# A minibinder at the surface of an RWD domain

The target is the RWD domain of human RWD domain-containing protein 4.

Target sequence: MELEALRSIYEGDESFRELSPVSFQYRIGENGDPKAFLIEISWTETYPQTPPILSMNAFFNNTISSAVKQSILAKLQEAVEANLGTAMTYTLFEYAKDNKEQF

Starting minibinder sequence: QSAYRRRLRRLRRRLQEIIKEVLSRLPKGSPKYKFAKKILEQIFRRAMKKAEKKKHHSKSFLKQVLKAFERLKKIFLR

Predicted starting complex, target first:
């Protein structure tokens, strides 16, 4: 259900990339923006009852300091906790988009 | 533009109708109902906010939003 919804929502959106049926990337920021970054979200077997895996390990993020990555991930984890029990991948990507200036 | 604002009002009404239809046809309190309500209402609020901004005054954007809702309706009601 959530997978089909994500495919429908992000159809034609160049920032979104489906890495696998359980793993997704979204670019936060405009293409070519030096402050742009990628967020990866991967589902676990017990998702969404337990947290998804959040990652910023993609090479695209290589110029971003570890401290900044940790700050972004900490804020995303707070949003994860607020959404446990329900599908949250769209919510998390859109939260990151809304808060990019605060990162 | 007044023509754009009329299109936006029609789209808003149509999207609200789609949300009502989907939610009325799903068992209230079911996991599918809860997910549909959460996602459709989130997309609705965000799309309407974006459509009201001048940089997003676009007939094609409104059409894309409607197409996305029609696809989601099919997914939820199949």
């Amino acid at each position: 259900m959530e997978l089909e919804a994500l495919r429908s929502i992000y159809e034609g959106d160049e920032s979104f990339r489906e890495l696998s049926p359980v793993s997704f990337q979204y670019r936060i920021g405009e293409n070519g923006d030096p402050k742009a970054f990628l967020i990866e979200i991967s589902w676990t077997e017990t998702y969404p009852q337990t947290p998804p895996i959040l990652s910023m390990n993609a090479f695209f993020n290589n110029t971003i300091s570890s401290a900044v990555k940790q700050s972004i991930l900490a804020k995303l984890q707070e949003a994860v906790e607020a959404n446990l029990g329900t599908a949250m991948t769209y919510t998390l990507f859109e939260y990151a988009k809304d808060n990019k200036e605060q990162f | 533009q007044s023509a754009y604002r009329r299109r936006l009002r029609r789209l808003r009404r149509r999207l609200q109708e789609i949300i009502k239809e989907v939610l009325s046809r799903l068992p209230k309190g079911s996991p599918k109902y809860k997910f549909a309500k959460k996602i459709l209402e989130q997309i609705f609020r965000r799309a309407m906010k974006k459509a009201e901004k001048k940089k997003h005054h676009s007939k094609s954007f409104l059409k894309q939003v409607l197409k996305a809702f029609e696809r989601l309706k099919k997914i939820f009601l199949r």

Every structure and binding outcome described here is a computational prediction rather than a measurement.

## The contact faces of helices 2 and 3

The first candidate carries the binder edits R46V, A68D, F76V and R78K. On helix 2, R46 lies against target Y90 and forms salt bridges with target E94 and D98. On helix 3, A68 grazes target S8 and F76 rests on target M1, while R78, just beyond the helix, pairs with target E4.

Our model estimates that these edits greatly diminish binding. No reliable bound arrangement emerges, so the loss of the R46 salt bridges is only one possible cause.

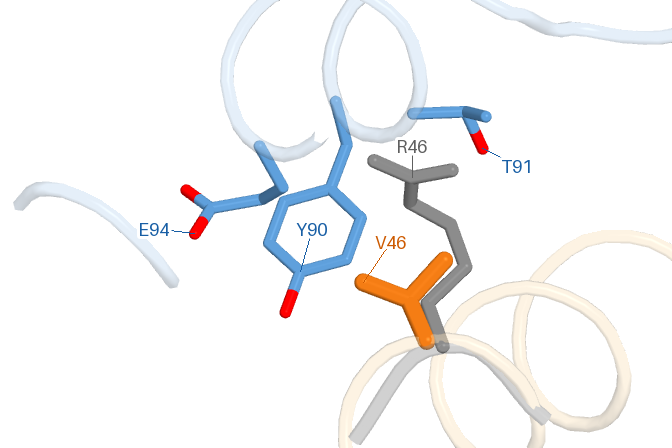
R46V near target Y90, T91 and E94, with the old binder overlaid on the new pose, the old side chain gray, the new one orange and target residues blue. These views use one predicted model apiece and draw its polar contacts as dashes; the description keeps to bonds found in a majority of the models.

The next candidate pairs R46K with A68I. Besides reaching its acidic partners, R46 sits near the like charge of target K97, while A68 hardly reaches the target. If these edits are introduced, binding is predicted to improve.

K46 keeps the salt bridges without the close approach to target K97, and I68 settles against target I9. Less repulsion or more hydrophobic contact could explain the gain, which comes even though binder R71 loses its hydrogen bonds to target S8. This candidate becomes the parent sequence, on which further edits are made.

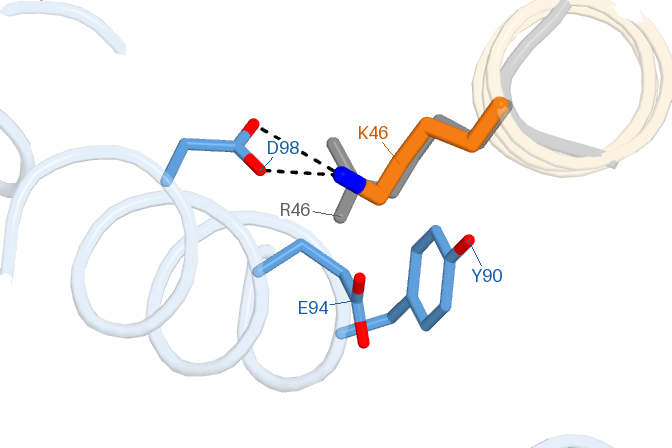
R46K beside target Y90, E94 and D98.

K38L, I43N, K46M and I75G come together. On helix 2, K38 hydrogen-bonds to target N83, T86 and the A87 backbone, I43 touches target I9 and Y90, and K46 pairs with target E94 and D98. On helix 3, I75 meets target E4.

One would expect this variant to bind far more weakly than the parent sequence. It cannot be placed confidently on the target, perhaps because polar and hydrophobic contacts are removed at once.

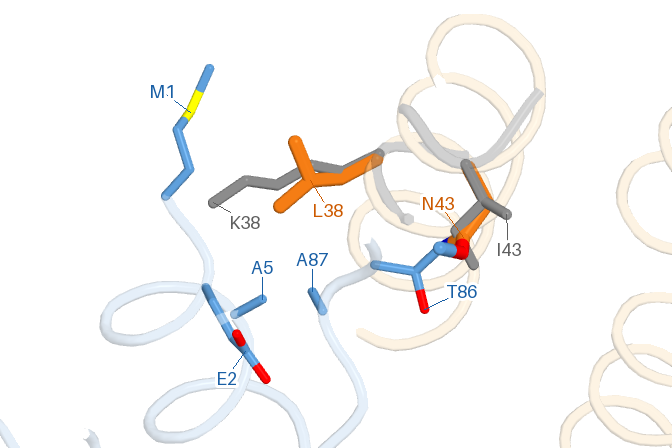
K38L and I43N with target M1, E2, A5, T86 and A87, the old binder overlaid on the new pose.

Another candidate combines K32Y, Q42E, R71N and I75Y. On helix 2, K32 touches target M1, and Q42 lies on target Y90 and T91, hydrogen-bonding to the latter. On helix 3, R71 pairs with target E11 and I75 contacts target E4.

Predicted affinity following these edits turns out far lower, with no dependable pose. The set makes the binder more negative, which plausibly suits this acidic surface poorly.

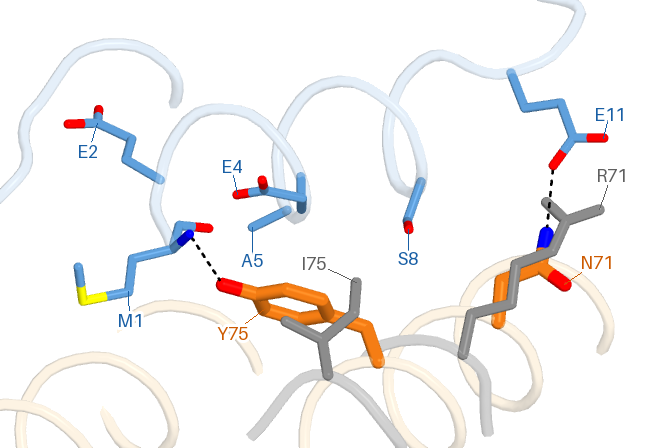
I75Y and R71N near target M1, E4, S8 and E11.

## Position 46 and the acidic patch

K46R restores arginine opposite target E94 and D98, while F61Y changes a helix 3 residue with no lasting target contact. In silico, the pair should leave affinity about the same.

R46 keeps the salt bridges and again approaches target K97, and Y61 stays off the target. Either positive residue seems acceptable, which hints, without isolating it, that A68I mattered in the earlier gain. The parent sequence keeps K46.

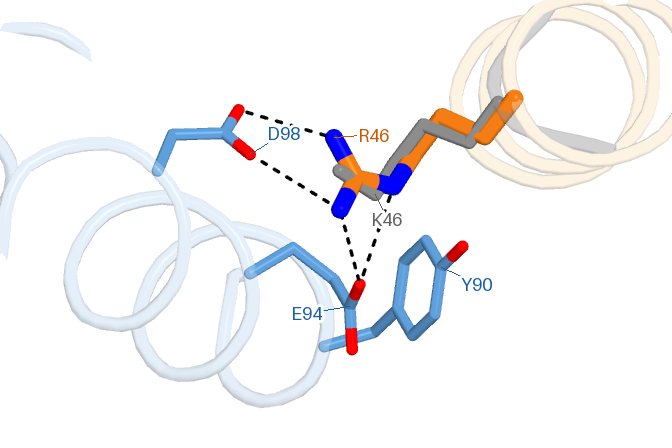
K46R beside target Y90, E94 and D98.

K32V and K46Y replace the lysine touching target M1 and the lysine bridging target E94 and D98. Our model estimates that they sharply diminish binding.

V32 only brushes target M1. Y46 lies against target Y90 and E94 but cannot form salt bridges, and binder K50 now sits near the like-charged target K97. Lost charge pairing is a likely cause, though K32V may contribute.

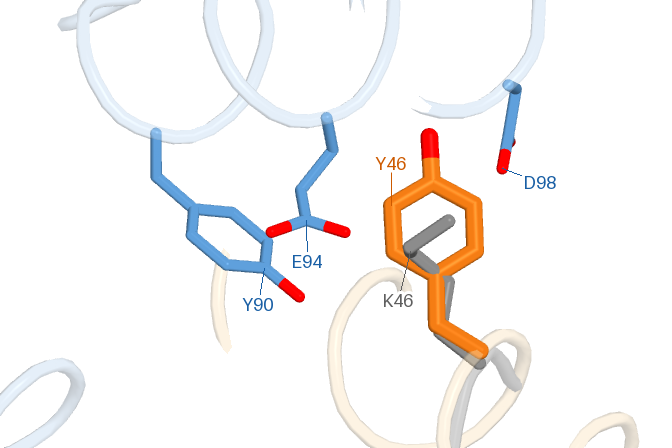
K46Y beside target Y90, E94 and D98.

K46L alone replaces that same partner of target E94 and D98. If it is introduced, binding is predicted to weaken greatly.

Leucine contacts target Y90 and E94, but the salt bridges vanish, binder I68 leaves target I9, and binder K50 again nears target K97. This isolated edit suggests that hydrophobic contact cannot substitute for a positive charge at the acidic patch.

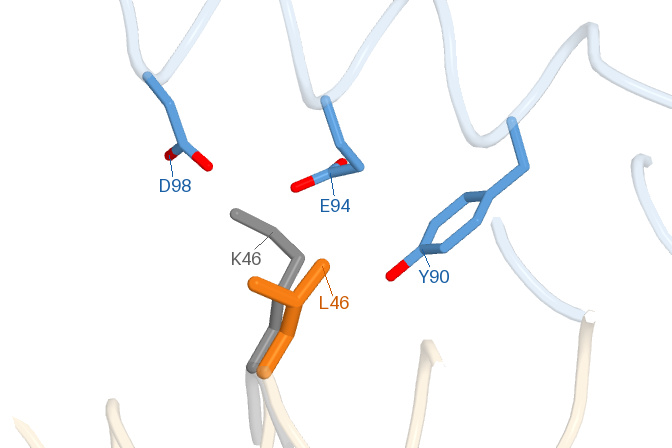
K46L beside target Y90, E94 and D98.

## Around target I9, Y90 and T91

I39L alters a helix 2 residue that sits against target I9 and Y90. One would expect this variant to bind slightly more tightly than the parent sequence.

L39 touches the same residues, so the contacts do not explain the gain. Leucine branches farther from the backbone and generally favors helices more than isoleucine does, which may help. The edit is carried forward.

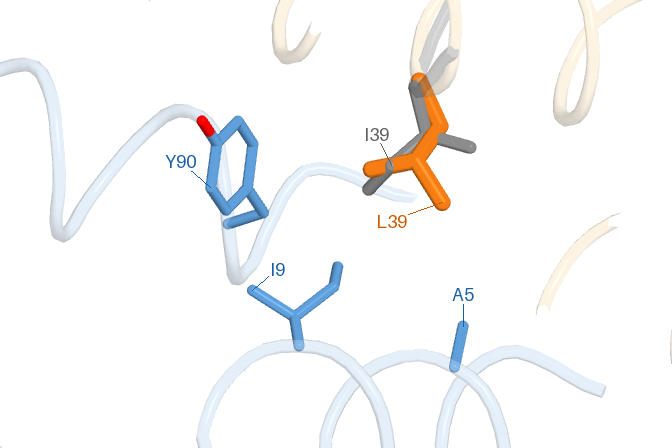
I39L among target A5, I9 and Y90.

The next edits are K38Q, Q42L, K46R and H56K. K38 hydrogen-bonds to target N83, T86 and A87, and Q42 to target T91. K46 pairs with the acidic patch, and the loop residue H56 has no stable target contact. Computed affinity following these edits turns out far lower.

Q38 retains a hydrogen bond only to target N83, L42 lies on target Y90 and T91 without one, and R46 keeps the salt bridges. Since K46R appeared tolerable earlier, the lost hydrogen bonds or the lost charge at position 38 are reasonable suspects.

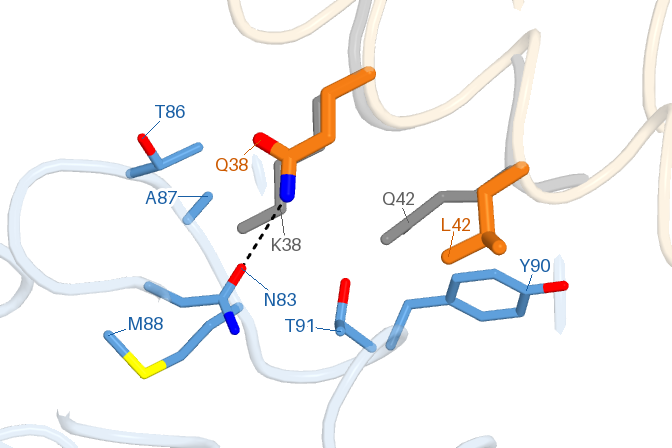
K38Q and Q42L near target N83, T86, A87, Y90 and T91.

Q42L returns alongside I43A, A47K and K67R. Q42 contacts target Y90 and T91, and I43 contacts target I9 and Y90. Neither A47 on helix 2 nor K67 on helix 3 steadily touches the target. In silico, this combination should raise affinity.

L42 and A43 keep those neighbors, K47 hydrogen-bonds to the backbone of target I9, and R67 stays free. Binder L39 now reaches target A5, and binder Q64 bonds to the backbone of target E11. A smaller residue at 43 may let the helices settle closer, though no edit can be credited alone. All four enter the parent sequence, and the tolerance of L42 here casts more suspicion on K38Q in the previous candidate.

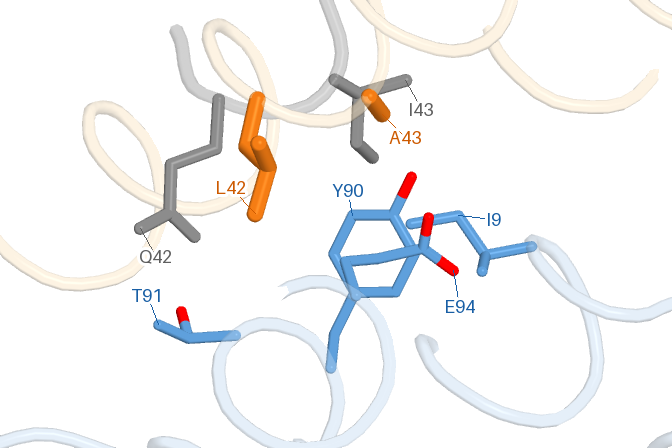
Q42L and I43A near target I9, Y90, T91 and E94.

## Behind the contact face

L15A on helix 1 and L66K on helix 3 replace leucines that make no persistent target contact. Our model estimates that they leave binding essentially unchanged.

Neither new residue reaches the target. Binder K34 gains contact with target T86 while binder K38 and L39 lose some contacts, shifts that apparently matter little overall. The edits are not kept.

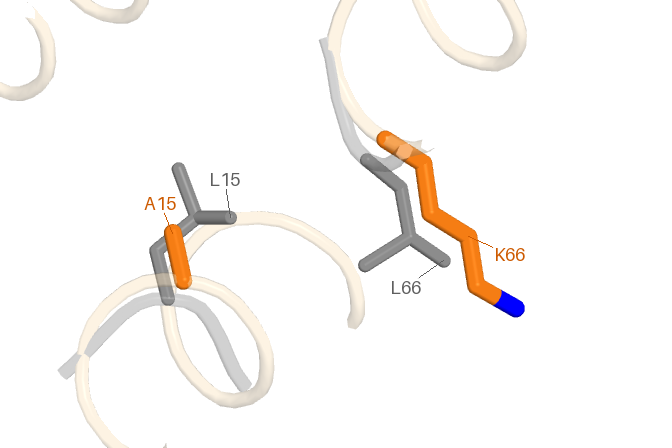
L15A and L66K, with no target residue close enough to be drawn.

## Along helix 2

F35I, K38Y, L42R and A43I all fall on helix 2. F35 covers target M1, E2 and A87, and K38 hydrogen-bonds to target N83 and A87. L42 rests on target Y90 and T91, and A43 on target I9 and Y90. With these edits introduced, binding is expected to weaken greatly.

Y38 and R42 both form hydrogen bonds, but I35 touches only target M1, and binder L39 trades target A5, I9 and Y90 for A87. New polar contacts apparently cannot compensate for a displaced hydrophobic center.

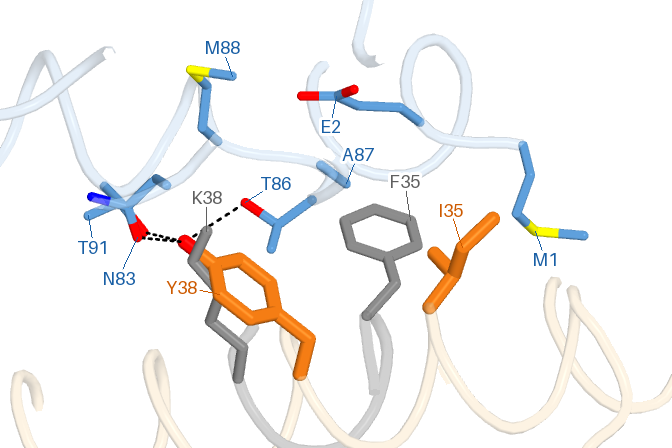
K38Y and F35I near target M1, E2, N83, T86, A87 and T91.

A43L and K47I change the alanine beside target I9 and Y90 and the lysine bonded to the target I9 backbone. One would expect this variant to bind about as tightly as the parent sequence.

L43 keeps the same neighbors, while I47 makes no steady contact. Position 43 can therefore hold more than alanine, and the K47 hydrogen bond seems dispensable, unless the edits offset each other. The parent sequence stays.

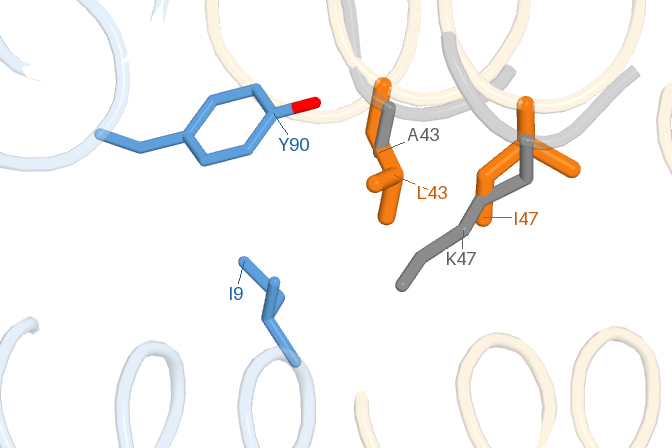
A43L and K47I beside target I9 and Y90.

K32M and A43I alter the contact with target M1 and the contact with target I9 and Y90, respectively. Predicted affinity following this pair turns out far lower.

No trustworthy pose is available to explain why. Isoleucine occupied position 43 in earlier parents, so any difficulty with its branched shape would have to depend on the changed neighbors. Losing the K32 charge could also matter.

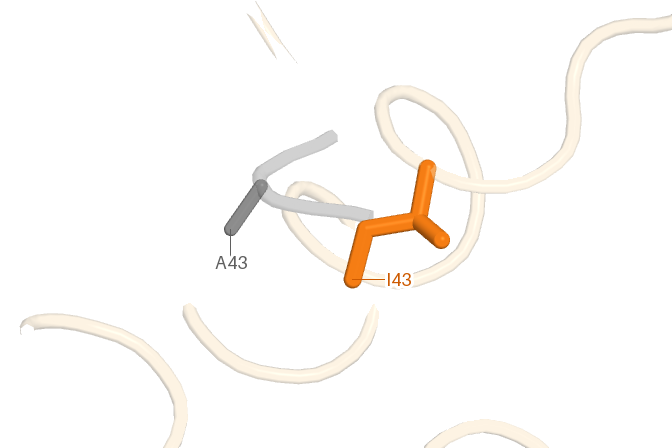
A43I, with the old binder overlaid on the new pose and no target residue close enough to be drawn.

## Target S8 to E11 and the neighboring surface

K34T, L42N, I68H and R71Y span both contact helices. K34 skims target T86, L42 lies on target Y90 and T91, I68 contacts target S8 and I9, and R71 pairs with target E11. In silico, these edits should lower affinity substantially.

The binder's placement becomes uncertain. Making hydrophobic positions polar while removing a salt bridge is a plausible cause, but the contributions cannot be separated.

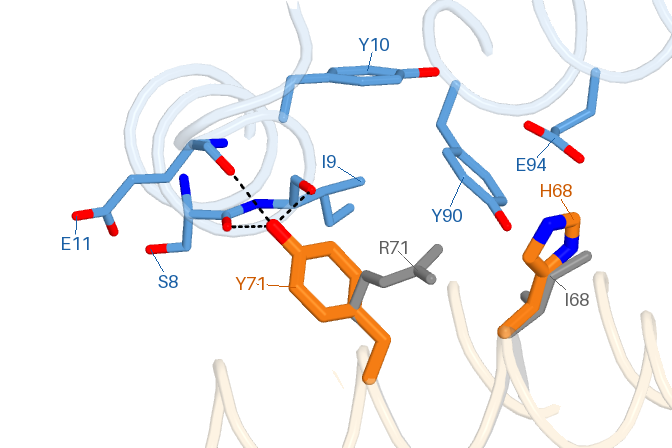
R71Y and I68H near target S8, I9, Y10 and E11, the old binder overlaid on the new pose.

K46M and K47R replace adjacent lysines, the first paired with target E94 and D98 and the second bonded to the target I9 backbone. Our model estimates that they diminish binding.

R47 preserves the backbone bond, whereas M46 touches the acidic residues without pairing charges. Binder K49 picks up a salt bridge to target D98, which may explain why the predicted loss is milder than with K46L.

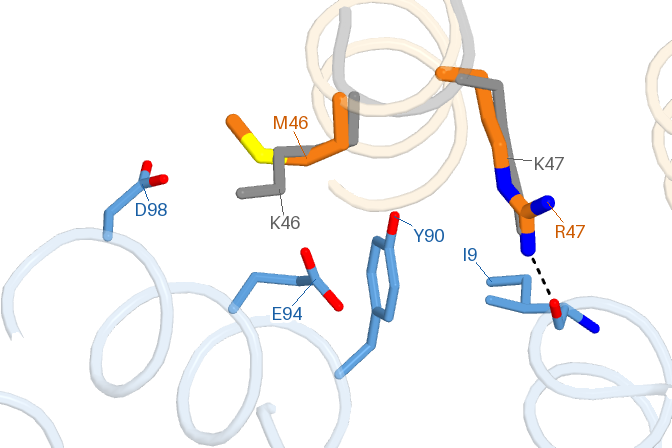
K46M and K47R near target I9, Y90, E94 and D98.

L39I and A43M change residues that share target I9 and Y90, with L39 also reaching target A5. If they are introduced, binding is predicted to weaken.

Both still touch target I9 and Y90, but I39 misses target A5. Binder K46 loses its salt bridge to target E94, and binder K47 and Q64 lose their bonds to the target backbone. The longer methionine may hold the helices away, and reversing I39L may add to the cost.

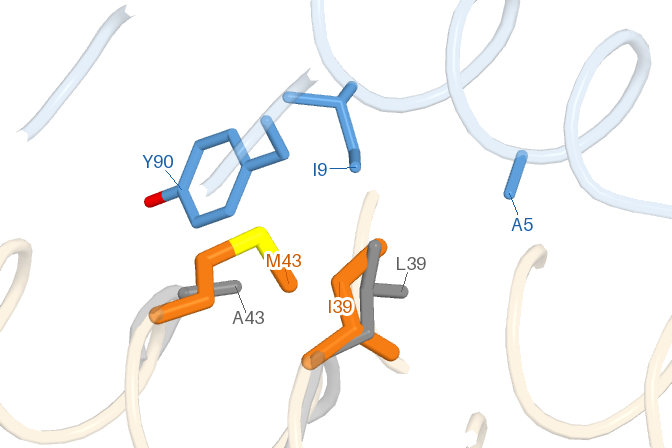
L39I and A43M among target A5, I9 and Y90.

Q64R replaces the helix 3 glutamine that hydrogen-bonds to the backbone of target E11. One would expect this variant to bind about as tightly as the parent sequence.

R64 rests against target E11 without a salt bridge or the former hydrogen bond, while binder K34 gains a bond to target T86. These changes may balance, and the edit is not kept.

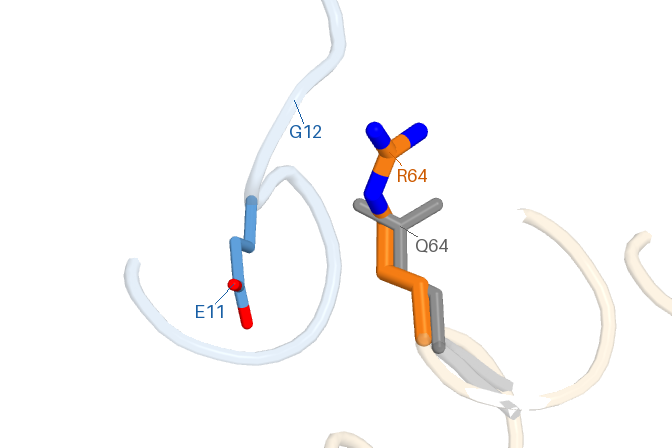
Q64R beside target E11 and G12.

## The whole interface

The best design carries I39L, Q42L, I43A, R46K, A47K, K67R and A68I. It is predicted to bind far better than the starting minibinder, with a confidently modelled interface.

Final sequence: QSAYRRRLRRLRRRLQEIIKEVLSRLPKGSPKYKFAKKLLELAFRKKMKKAEKKKHHSKSFLKQVLRIFERLKKIFLR

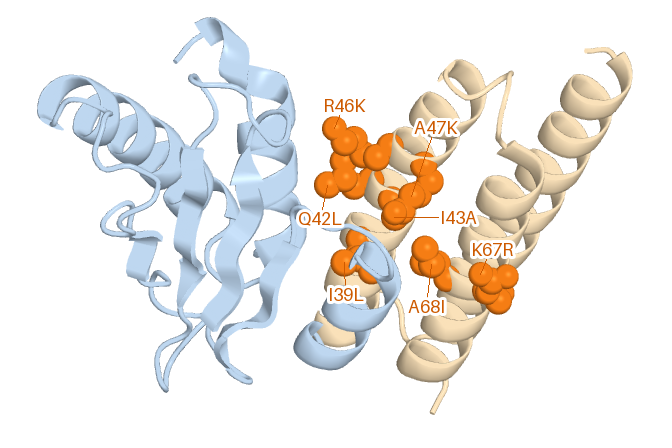
The final complex, with the target pale blue, the binder pale orange and side chains that differ from the start as orange spheres.

The predictions favor a hydrophobic center over target A5, I9 and Y90, built from binder L39, L42, A43, I68 and L72, with F35 and F76 covering target M1. Position 43 depends on context: alanine and leucine fit the final surroundings, while candidates adding isoleucine or methionine alongside other edits fare worse.

The clearest preference is for lysine or arginine at binder position 46, facing target E94 and D98. The favored designs also keep K38 hydrogen-bonded to target N83 and A87, R71 paired with target E11, and K32 beside target M1, although none is tested alone. The bonds from binder K47 and Q64 to the target backbone appear more negotiable. The predictions argue against neutralizing position 46, making the hydrophobic center polar, or gaining hydrogen bonds at the expense of the packing around target I9 and Y90.